The binder covers a mostly helical patch on ATP synthase subunit delta from the Bacteroidota/Chlorobiota group, where hydrophobic side chains lie among glutamates and beside a histidine-bearing loop. The binder is a helical miniprotein of 76 residues. All structures and outcomes here are a model's predictions, plausible but untested by experiment.

Target sequence: MKVSAASLRYAKAWLGSVDSSKHAVLLEDVESVLSTLKESRELGLFIGSPIHENKVKMSVLKEIFESHVSADMMGLIELLVQKNRTGLLQDVCLAVKKQIRDDQGILDVFIDSSTPLSDEVLRSMISSLEKVTSKNVDPTLKVDELLIGGVRIQMGDQVIDGTLKAQLETLRSQLSHTV

Starting binder sequence: MEKALRKVSEAIEKAKSVSNRALIMLKIIRAMLRLEGKLIEEEIQTLRDFAEYWRDKDPKLSRMLLELVAEVEKEQ

Each mutant carries a substitution in the binder and is compared with the reference, the best design so far, which at first is the starting sequence.

## Mutant 1: A31L

Problem: What happens when A31L places a larger hydrophobic side chain on the binder's second helix?

Solution: The modelled interface deteriorates sharply. A31 only grazes target V56, S59 and V60, and with leucine the binder has no reliable placement. Those light contacts do not explain the loss.

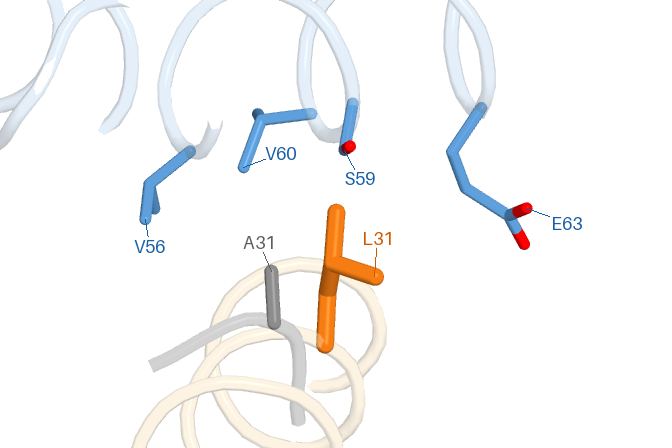
A31L beside target V56, S59, V60 and E63, with the old side chain gray, the new one orange and target residues blue. Each close-up shows one of several predicted models, with close polar atoms joined by dashes; the text goes by what most predictions agree on, which may be fewer bonds.

## Mutant 2: R21G

Problem: R21G removes a side chain near the start of that helix. What follows?

Solution: This is computed to be strongly unfavorable. R21 forms a salt bridge with target E42, whereas the mutant's pose is uncertain. Glycine cannot pair with a carboxylate, which probably accounts for the damage.

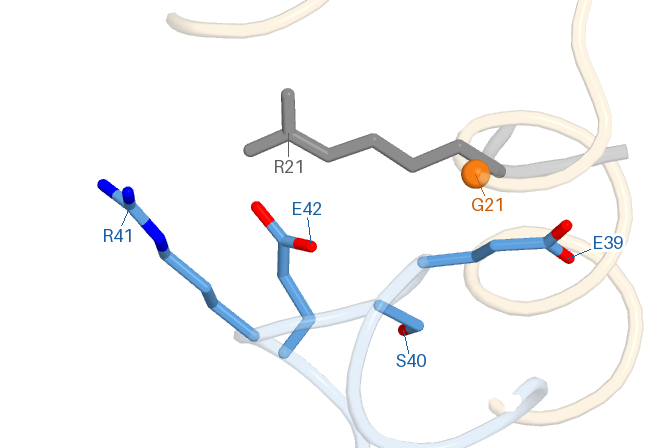
R21G near target E39, S40, R41 and E42.

## Mutant 3: M25K

Problem: How does M25K, adding a positive charge one turn along, fare?

Solution: The modelled interface deteriorates greatly. M25 rests against target E42, and although lysine might seem a natural partner for glutamate, no dependable pose emerges. Methionine may supply nonpolar packing that a charged side chain cannot.

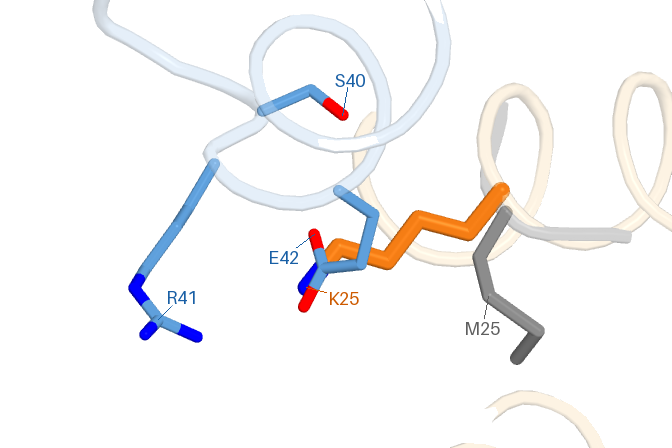
M25K, laid onto the reference pose, near target S40, R41 and E42.

## Mutant 4: E36D

Problem: E36D shortens an acidic side chain late in the second helix. Does length matter?

Solution: The substitution is computed to be unfavorable. E36 lies against target V56, while the mutant cannot be placed with confidence. Aspartate, one methylene shorter, may lack the reach for that contact.

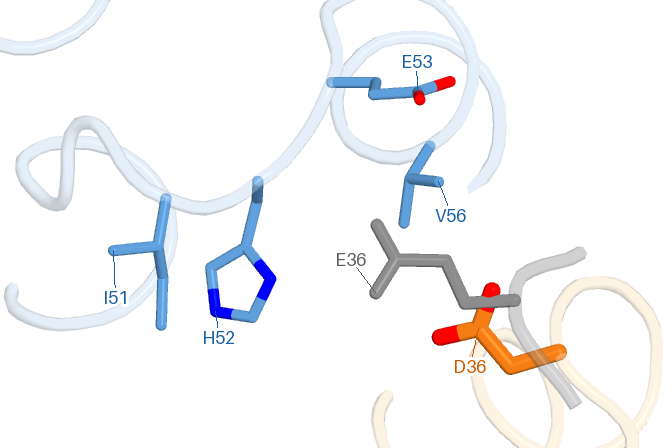
E36D with target I51, H52, E53 and V56.

## Mutant 5: R21K

Problem: What comes of R21K, which exchanges one basic residue for another?

Solution: The result is a steep deterioration of the modelled interface. Arginine's salt bridge to target E42 gives way to an unsettled pose. Charge alone seems insufficient, so arginine's reach and broad guanidinium group probably matter.

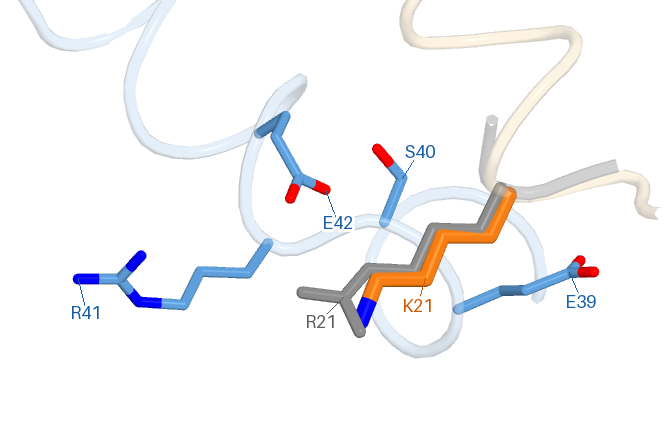
R21K beside target E39, S40, R41 and E42.

## Mutant 6: K27I

Problem: K27I puts a branched hydrophobic residue midway along the second helix. How does the interface respond?

Solution: The modelled interface improves greatly. K27 touches target E63, and I27 keeps that contact while also meeting target I64. Isoleucine plausibly suits this nonpolar neighbor better than a charged, flexible lysine does. K27I enters the reference.

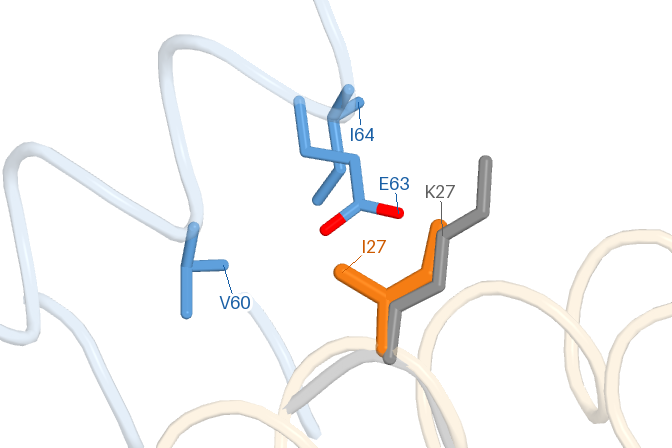
K27I with target V60, E63 and I64.

## Mutant 7: N20R

Problem: What does N20R, a longer, charged residue early in the same helix, bring?

Solution: It is computed to be favorable. N20 hydrogen-bonds to target E39 and packs against it. R20 retains the packing, forms a salt bridge with E39 and hydrogen-bonds to target T36. The charge pairing likely helps, and N20R is carried forward with K27I.

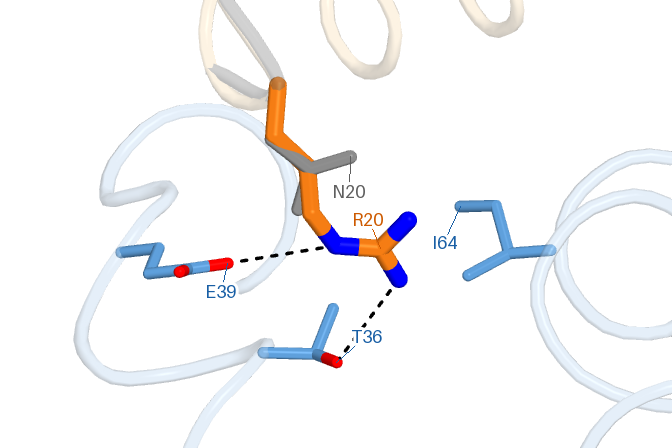
N20R near target T36, E39 and I64.

## Mutant 8: I28R

Problem: And how does arginine fare at the center of the helix, in I28R?

Solution: Here the modelled interface deteriorates severely. I28 nestles among target E42, L43, F46 and V60. Arginine keeps only F46 and V60, and binder F50 loses its contact with target E42. Pushing a charge into this largely hydrophobic site is probably costly.

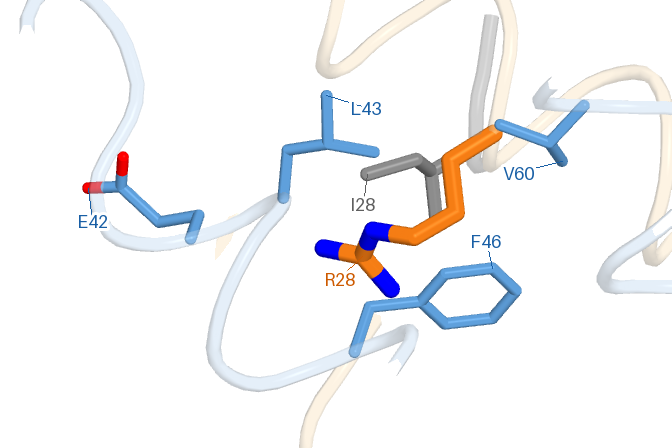
I28R among target E42, L43, F46 and V60.

## Mutant 9: R21K

Problem: With R20 and I27 now in the binder, what does R21K do?

Solution: Again it is computed to be strongly unfavorable. Lysine leans on target E39 instead of bridging to E42. Binder R20 also shifts, giving up its bonds to target T36 and E39 for target H68 and the I64 backbone. R21 may therefore help hold this end of the helix in position.

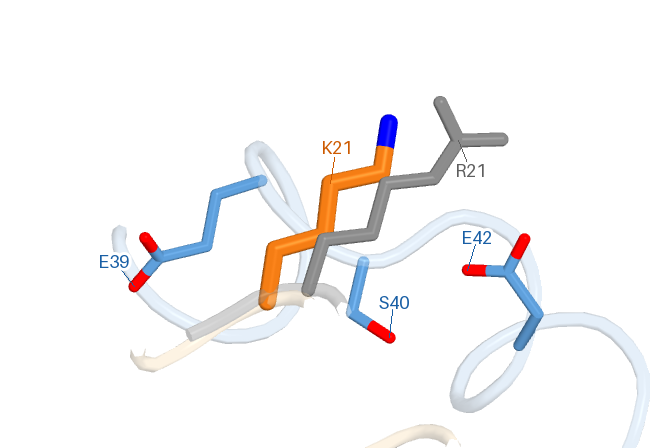
R21K with target E39, S40 and E42.

## Mutant 10: E36F

Problem: E36F replaces an acid with an aromatic ring. What is the effect?

Solution: The modelled interface deteriorates markedly. E36 contacts target V56 but sits near the like charge of target E53. Phenylalanine removes that repulsion yet finds no lasting contact. Binder R20 also loses its bonds to target T36 and E39, and binder I28 leaves target V60. These losses seem to outweigh any electrostatic relief.

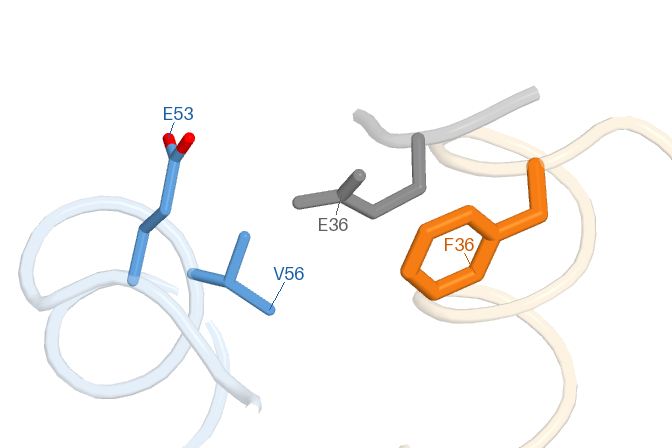
E36F beside target E53 and V56.

## Mutant 11: I24V

Problem: Does I24V, trimming one carbon from a second-helix side chain, make a difference?

Solution: It is computed to be highly unfavorable. I24 fits against target S40, L43 and I64, and valine no longer reaches S40. The salt bridge from binder R20 to target E39 disappears too, as does binder I28's contact with target V60. A small gap apparently disturbs how the helix sits.

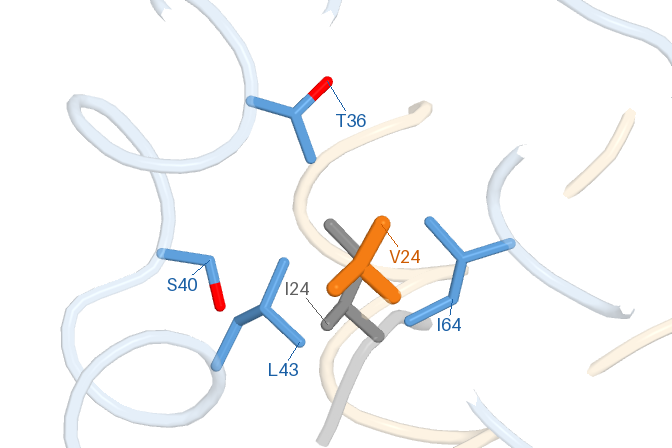
I24V among target T36, S40, L43 and I64.

## Mutant 12: M32I

Problem: M32I swaps a flexible hydrophobic residue for a branched one, later in the helix. How does it compare?

Solution: The modelled interface improves. M32 touches target H52, while I32 meets target F46 as well. Binder E36 now packs against target H52 and hydrogen-bonds to both H52 and the target E53 backbone, suggesting a closer fit against the loop. M32I joins the reference.

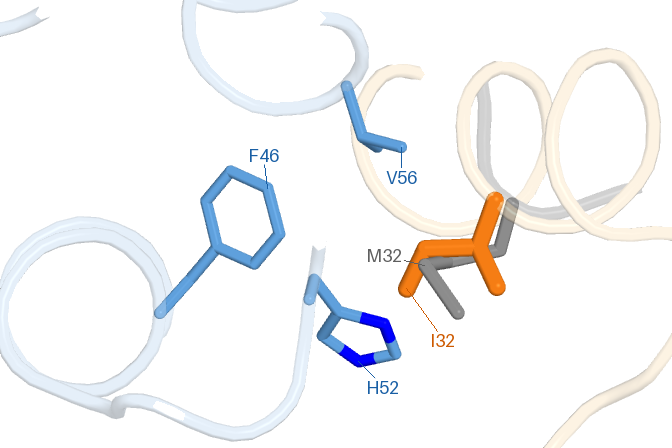
M32I with target F46, H52 and V56.

## Mutant 13: I32H

Problem: What if I32H puts a polar ring at that same position?

Solution: A large deterioration of the modelled interface follows. Histidine loses target F46 and only brushes target H52. Farther away, binder R20 and R21 lose their salt bridges to target E39 and E42. The site appears to prefer an aliphatic side chain.

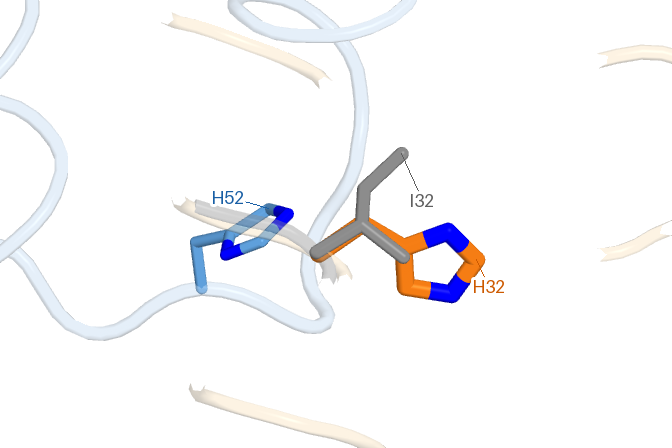
I32H beside target H52, with the reference binder laid onto the new pose.

## Mutant 14: A31Y

Problem: A31Y returns to the mid-helix alanine with a large aromatic residue. What results?

Solution: The modelled interface is essentially unchanged. Where alanine skims the surface, tyrosine packs against target S59, V60 and E63 and hydrogen-bonds to E63. Binder I27 loses target I64, however, which may offset the gain. The reference keeps alanine.

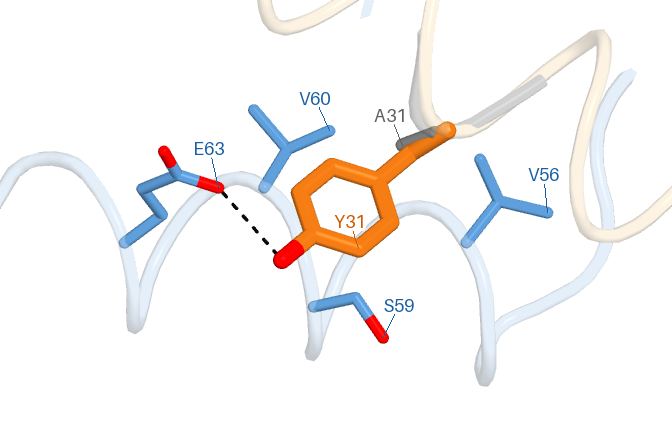
A31Y near target V56, S59, V60 and E63.

## Mutant 15: A31N

Problem: How does a small amide, introduced by A31N, do there?

Solution: It is computed to be roughly neutral. Asparagine goes beyond alanine's faint contacts, hydrogen-bonding to target S59 and E63 and resting on S59 and V60. In a possible trade, binder I24 loses target I64 and binder I28 loses target V60. The reference stands.

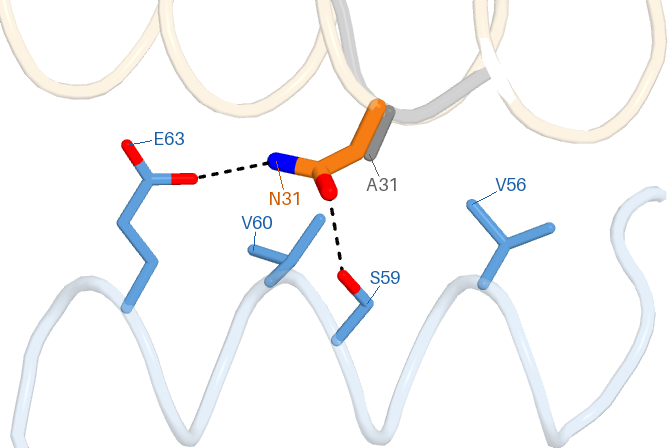
A31N near target V56, S59, V60 and E63.

## What the target asks of a binder

The best design combines N20R, K27I and M32I. Its modelled interface is confidently placed and greatly improved over the start.

Final binder sequence: MEKALRKVSEAIEKAKSVSRRALIMLIIIRAILRLEGKLIEEEIQTLRDFAEYWRDKDPKLSRMLLELVAEVEKEQ

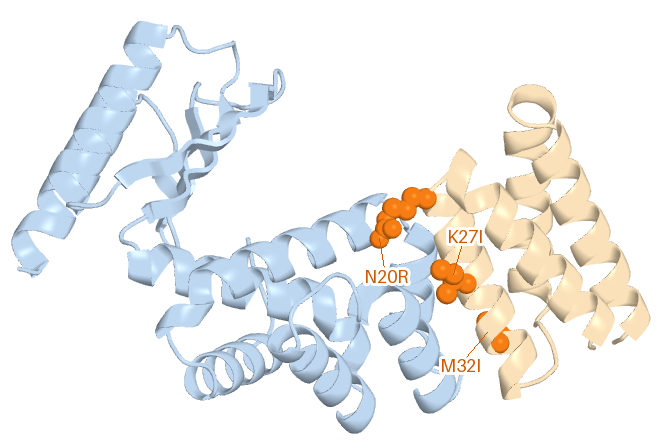
The final complex, with the target pale blue, the binder pale orange and the side chains changed by N20R, K27I and M32I as orange spheres.

The predictions favor a binder helix with a hydrophobic stripe of isoleucines at positions 24, 27, 28 and 32, covering target L43, F46, V60 and I64. Arginines border it, with binder R20, R21 and R30 pairing with target E39, E42 and E63 respectively, although R30 is never varied. Methionine is preferred to lysine at binder position 25, and glutamate at 36 reaches the target loop at H52 and E53.

Binder position 31 can stay alanine. Tyrosine and asparagine add contacts without a computed benefit, and leucine is strongly unfavorable in the starting design, so size alone does not explain this site. Elsewhere on the binder, the predictions argue against a positive charge at 25, 27 or 28, histidine at 32, phenylalanine at 36 and glycine at 21. They also disfavor the conservative substitutions R21K, I24V and E36D, which suggests that side-chain reach and shape matter here as well as chemical class.